The binder covers a patch of β-strands and neighbouring loops on a cellulose-binding protein from Amycolatopsis. Tryptophan and histidine rings lie on this surface among threonines, asparagines and an aspartate. Every structure and binding outcome described here is a computational prediction, not a measurement.

Target sequence: MPTVLRQISTSASPTTAAPKTTAATSQTQVAAPPAPVASCTVHYAVTDQWNNGFTAGVAVTNTGNQTIEPWTAGWTFTAGQRVTHSWNGDYSQSGSRVTMKAVSYNLTLAPGATVNIGFNGAFDHGNPTPVGFTLNGASCGTN

Starting design, a helical minibinder of 80 residues: STLEAFLEVFLRVRQIPDKAEARREARELVRAKAEEQGIDPEDFDVEALASFLVFVPEVESREQARAEVEDYLRKYGLIQ

Folding the sequences together gives this model.
């Protein structure tokens, strides 16, 4: 009876290759570098809501030790909300992403200082709190 | 004028310390002033204008208040 030596390959568990980070340096033109601890916090509150519209306040605090000038805040809506008018910030929006830039009278955000942005927005179905709050490209904590 | 009518609402409601009360009064006054100006309150977002008039930041002069109200009204086609 012919006997064939059996080549058995052991099933090796795939070793997880460390993913290569390729996007980290695109933020170098922004004043606030990323750090392990967030250098900013954001308090977001819907202050009033009516049929298809709302008003929100966005309090952005520089918790770092460096002055930011000019500041740019950002966040991502998750349910198709849109900014319709703002104050203490000049908004633009691309899809879900909102950018809120300092205006001529509030360009400077010193360490420990807070800017209070306000806006009216629109929504169709649900108005959940946004995600991805940033200050000059750096992720902020929320409170 | 329409600008003066809503400027008067703005200046009045900022004197109300309780923001919830200010908001309710702003809604009523916006509707009333719109009707006086020949604007149907159903033809614009009364709630959005009321919120703007209550929550816009502190202004230091009547001239600054006028500029803030004027910019809003032009954006939404309530004045030329």
């Amino acid at each position: 009876m012919p006997t064939v030596l059996r080549q058995i390959s052991t099933s090796a568990s795939p070793t997880t290759a460390a993913p290569k980070t390729t996007a980290a340096t695109s933020q170098t033109q922004v004043a606030a570098p990323p750090a392990p601890v967030a250098s900013c916090t954001v308090h977001y509150a819907v202050t009033d809501q009516w049929n298809n519209g709302f008003t929100a306040g966005v309090a952005v605090t520089n918790t770092g030790n460096q002055t930011i000038e000019p500041w740019t805040a950002g966040w991502t809506f998750t349910a198709g909300q849109r900014v319709t008018h703002s104050w203490n910030g000049d908004y633009s929006q691309s899809g879900s992403r909102v950018t809120m830039k300092a205006v001529s009278y509030n360009l400077t955000l010193a360490p420990g200082a807070t800017v209070n942005i306000g806006f009216n927005g629109a929504f169709d179905h649900g108005n959940p709190t946004p995600v991805g709050f940033t200050l000059n490209g750096a992720s902020c904590g929320t409170n | 004028s329409t600008l003066e009518a809503f400027l008067e609402v703005f200046l009045r409601v900022r004197q109300i310390p309780d923001k919830a009360e200010a908001r309710r009064e702003a809604r009523e006054l916006v509707r009333a002033k719109a009707e006086e100006q020949g604007i149907d309150p159903e033809d614009f977002d009364v709630e959005a204008l009321a919120s703007f008039l209550v929550f816009v930041p502190e202004v230091e002069s009547r001239e600054q208040a006028r500029a803030e109200v004027e910019d809003y009204l032009r954006k939404y086609g309530l004045i030329q």

At the outset, binder helix 3 lies across target W50, T55 and W87, helix 4 meets target T84 and H85, and helix 2 reaches target D48. Mutations are always in the binder, and each variant is compared with the working design, the best so far.

## Design 1: K75L

Binder K75, in helix 4, hydrogen-bonds to target Y91 and the backbone of target T84. With K75L, the binder is predicted to end up binding worse. No reliable pose emerges, possibly because leucine cannot supply those hydrogen bonds. K75 stays.

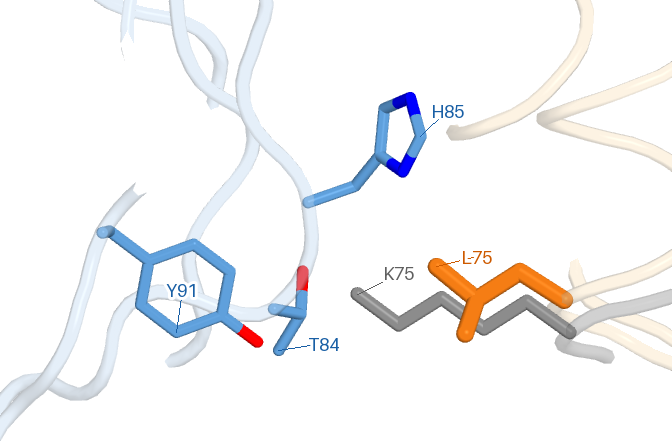
K75L beside target T84, H85 and Y91, with the old side chain gray, the new one orange and target residues blue. Throughout, dashed lines are the polar contacts of just the one model drawn; only those that persist from model to model count as bonds in the text.

## Design 2: D45A

Binder D45, in the loop before helix 3, hydrogen-bonds to target W50. In the D45A variant, modelled recognition of the target is far poorer. The binder cannot be placed with confidence, which suggests that the loop misses its polar group.

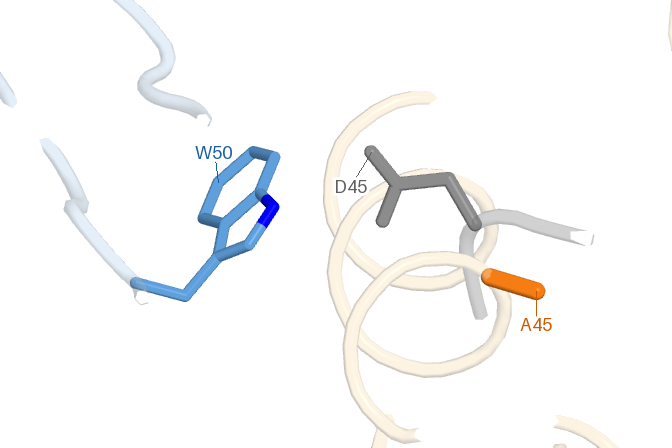
D45A beside target W50.

## Design 3: D45Y

Tyrosine now replaces the same aspartate, the partner of target W50. D45Y greatly weakens predicted binding. Placement is again uncertain; a hydroxyl on a bulky ring seems a poor substitute for a short polar side chain.

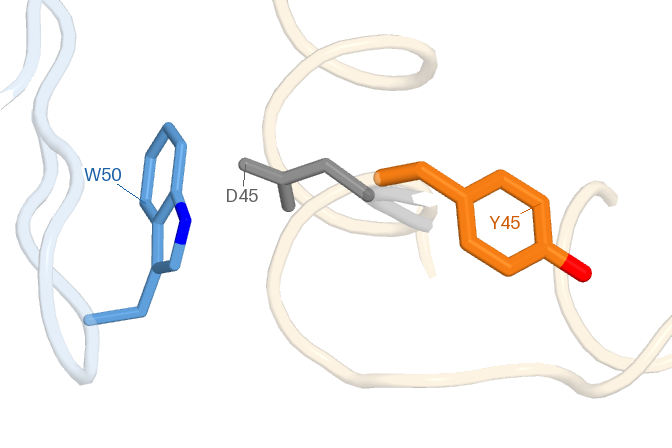
D45Y beside target W50.

## Design 4: D45S

Serine takes the place of binder D45, opposite target W50. As for D45S, the binder is expected to bind about as well as before. Serine only grazes the tryptophan, so the three substitutions together suggest that being small and polar matters more than this particular hydrogen bond. The working design keeps D45.

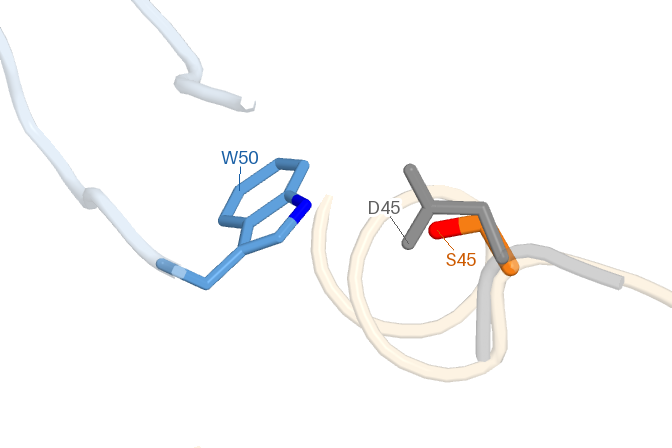
D45S beside target W50.

## Design 5: E68H

Binder E68, in helix 4, has no lasting contact with the target. In the E68H variant, predicted recognition is far better. Histidine brushes target W87, N88 and Y105. Binder F55 shifts from target W87 toward target D48, and binder D45 loses its hydrogen bond. Such light contacts hardly explain the gain, though removing a charge near aromatic rings may help. E68H is carried forward.

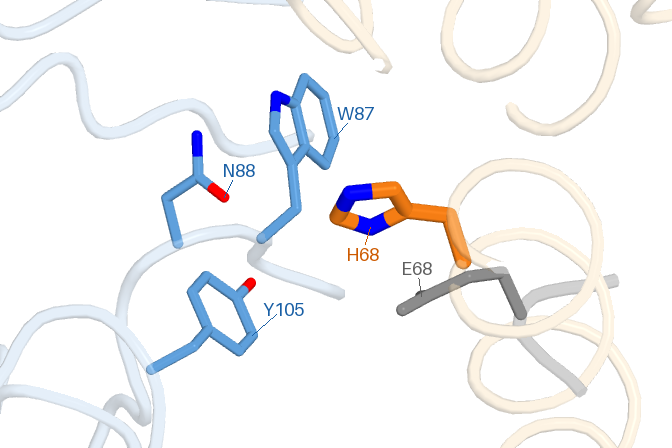
E68H with target W87, N88 and Y105.

## Design 6: F10M

Binder F10 sits in helix 1 and makes no steady contact with the target. F10M has essentially no effect on computed binding. Methionine also stays off the interface, which probably explains the tolerance. The working design is unchanged.

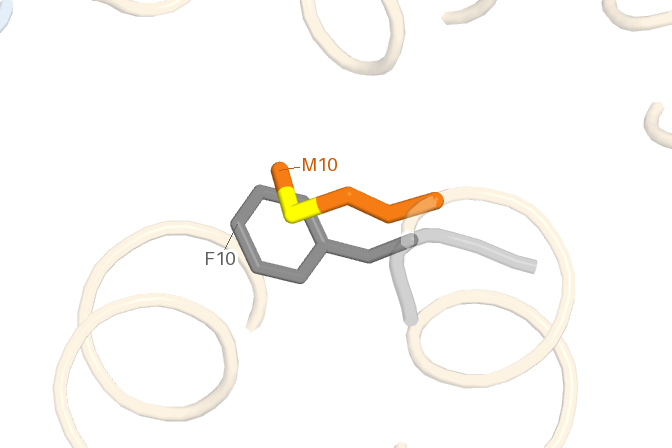
F10M, with no target residue near enough to draw.

## Design 7: Y76M

Binder Y76, in helix 4, rests against target H85 and hydrogen-bonds to the backbone of target T84 and H85. With Y76M, the binder ends up binding far better in the model. Methionine keeps the packing and gives up the hydrogen bonds; perhaps a flexible side chain fits against the histidine more easily. Y76M joins E68H in the working design.

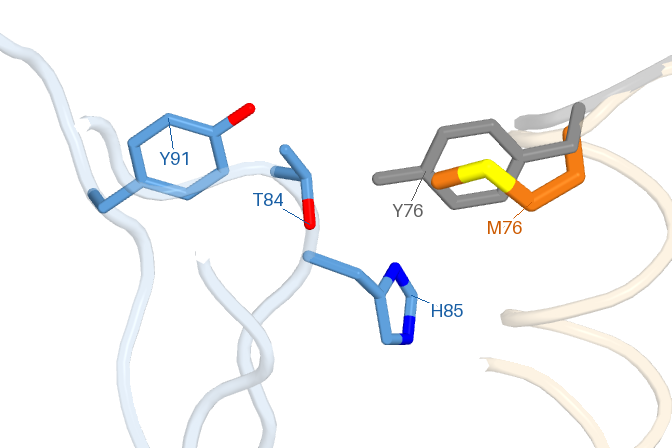
Y76M with target T84, H85 and Y91.

## Design 8: D71E

Binder D71, in helix 4, lightly contacts target H85 and S86. In the D71E variant, predicted recognition is poorer. Glutamate packs against target H85 while binder M76 loses that contact, although binder Y72 gains a hydrogen bond to target N120. The longer acid may displace a better partner for the ring.

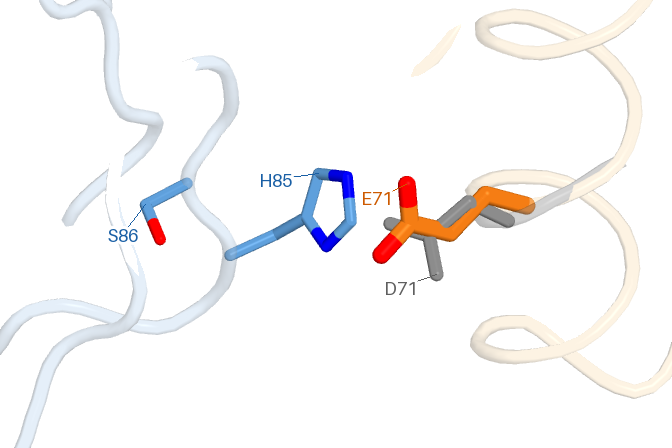
D71E with target H85 and S86.

## Design 9: D71H

Histidine replaces the same aspartate at the edge of target H85 and S86. D71H sharply weakens modelled binding. The new side chain finds no steady partner, while binder H68 and Y72 gain hydrogen bonds to target Y105 and N120, respectively. These contacts do not account for the loss. D71 stays.

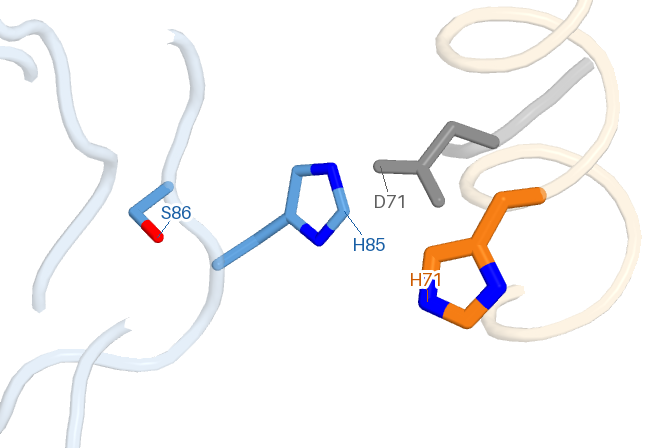
D71H with target H85 and S86.

## Design 10: F52I

Binder F52, in helix 3, lies against target H85 and W87. As for F52I, the binder is predicted to bind far worse. Isoleucine reaches both rings, but its neighbours rearrange: binder F55 leaves target T47 and D48 for W87, and binder S51 loses its hydrogen bond to target D48. New contacts with target W50 and Y105 do not compensate. A flat ring may seat the helix better than a branched side chain.

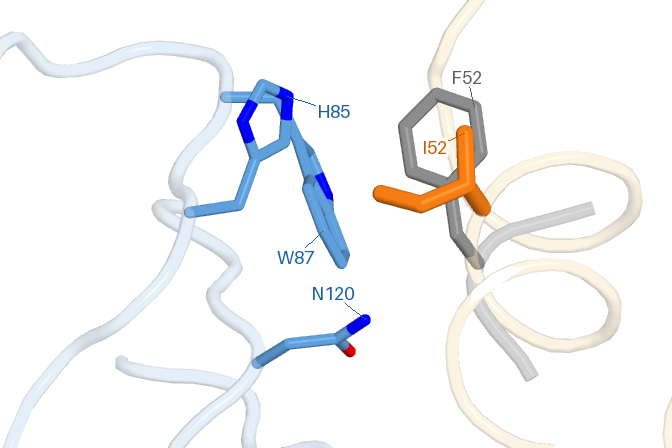
F52I with target H85, W87 and N120.

## Design 11: S51L

Binder S51, in helix 3, hydrogen-bonds to target D48 and T55 and nestles against target D48 and W50. In the S51L variant, computed recognition is far poorer. No dependable pose is found. Leucine lacks the hydroxyl and is probably too large for this polar spot.

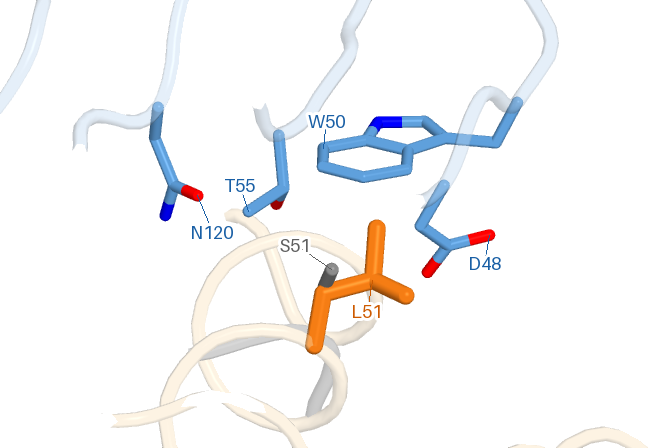
S51L laid onto the earlier design's pose, with target D48, W50, T55 and N120.

## Design 12: F52V

Valine replaces the phenylalanine that spans target H85 and W87. F52V weakens predicted binding. Valine only skims target H85, W87 and N120; binder A48 and S51 lose their packing against target W50, while binder D45 gains it. Valine costs less than the larger isoleucine, so shape or aromatic character may matter more than volume. F52 stays.

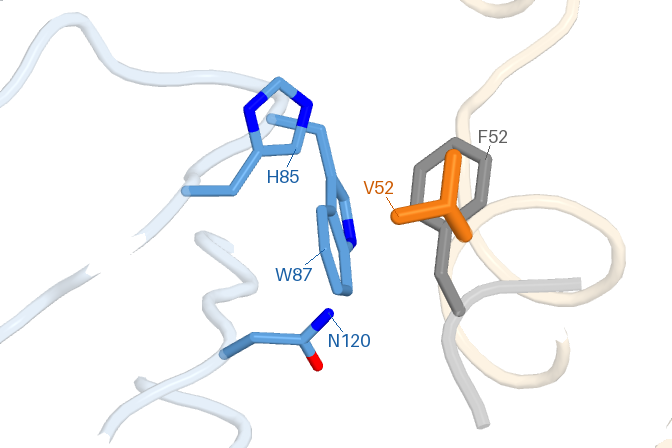
F52V with target H85, W87 and N120.

## Design 13: F55V

Binder F55, in helix 3, covers target T47 and D48. With F55V, the binder is expected to end up binding far worse. Valine contacts target T55 and W87 instead, and binder V56 loses its hold on that tryptophan. The shorter side chain probably cannot reach the surface that the ring covers.

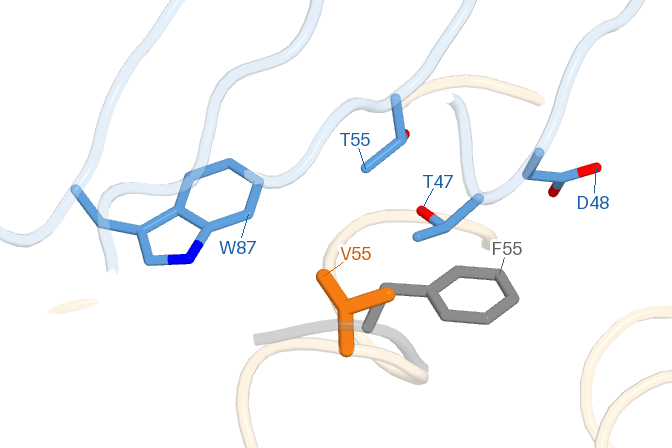
F55V with target T47, D48, T55 and W87.

## Design 14: D71L/Y72N

In helix 4, binder D71 grazes target H85 and S86, and binder Y72 leans on target H85. In the D71L/Y72N variant, modelled recognition is far poorer. Leucine meets target D90, which also forms a salt bridge with binder K75. Asparagine keeps the histidine contact and hydrogen-bonds to the backbone of target S86. Meanwhile, binder A48 leaves target W50, and binder S51 loses its bond to target D48. Helix 4 may gain contacts at the expense of helix 3, but neither mutation can be blamed alone.

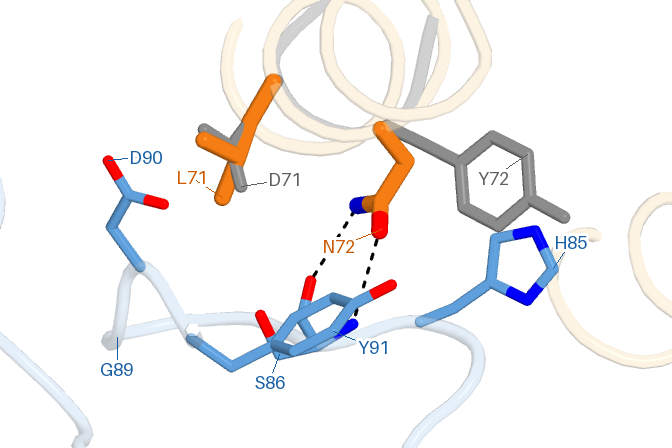
D71L/Y72N, with the old binder laid onto the new pose, near target H85, S86, G89, D90 and Y91.

## Design 15: F10M/V56G

Binder F10 is off the interface, while binder V56, in the loop after helix 3, presses against target W87. F10M/V56G improves predicted binding. Methionine has no steady target contact, and glycine only brushes the tryptophan. Since F10M alone is neutral in an earlier background, V56G is the likelier cause, perhaps by letting the loop turn more freely. Both mutations enter the working design.

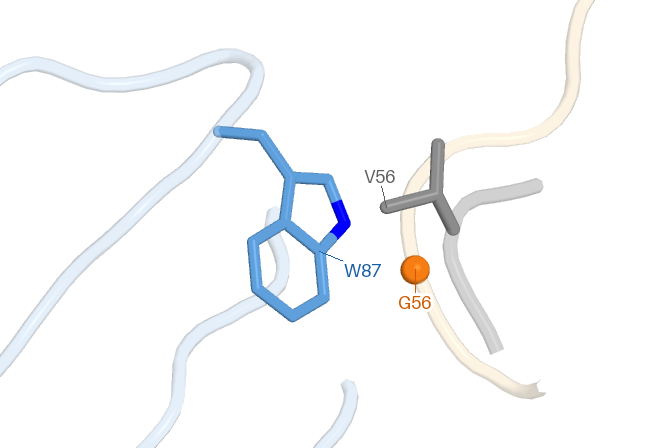
V56G beside target W87.

## Design 16: R23Q/G56E

Binder R23, in helix 2, lies against target D48 and forms a salt bridge with it; binder G56 just reaches target W87. As for R23Q/G56E, the binder is predicted to bind far worse. Its position on the target becomes uncertain. Losing the salt bridge or putting an acid beside the tryptophan could each be responsible, and neither mutation is kept.

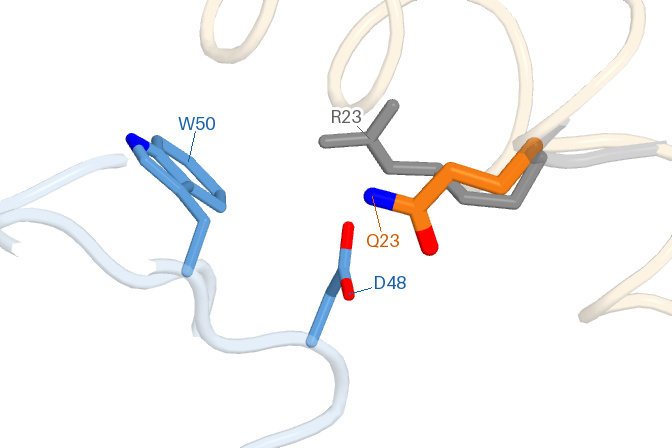
R23Q laid onto the earlier design's pose, with target D48 and W50.

## What the target wants

The best of the series is design 15, F10M/V56G/E68H/Y76M relative to the start. It is predicted to bind far better than the starting design, and its interface is modelled with confidence.

Final sequence: STLEAFLEVMLRVRQIPDKAEARREARELVRAKAEEQGIDPEDFDVEALASFLVFGPEVESREQARAHVEDYLRKMGLIQ

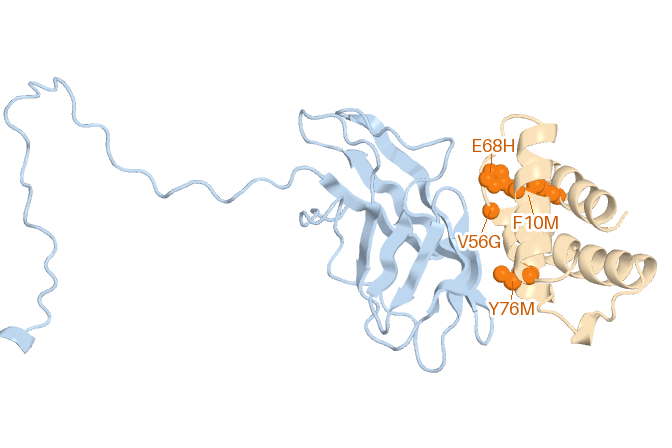
The final complex, with the target pale blue, the binder pale orange and side chains that differ from the start as orange spheres.

The predictions favor an interface carried by binder helix 3. It needs a small hydrogen-bonding residue at 51 for target D48 and T55, a phenylalanine at 52 for target H85 and W87, and another at 55 for target T47 and D48. Around these, binder E47 and A48 cover target W50, binder P57 meets target W87, and binder R23 pairs with target D48.

In helix 4, binder Y72, K75 and M76 gather around target H85. The predictions prefer methionine to tyrosine at 76, histidine to glutamate at 68, and a short aspartate at 71. In the binder's loops they favor a small polar residue at 45 and probably glycine at 56. They disfavor bulk at 51, branched aliphatic side chains at 52 and 55, leucine at 75, and the pairs D71L/Y72N and R23Q/G56E.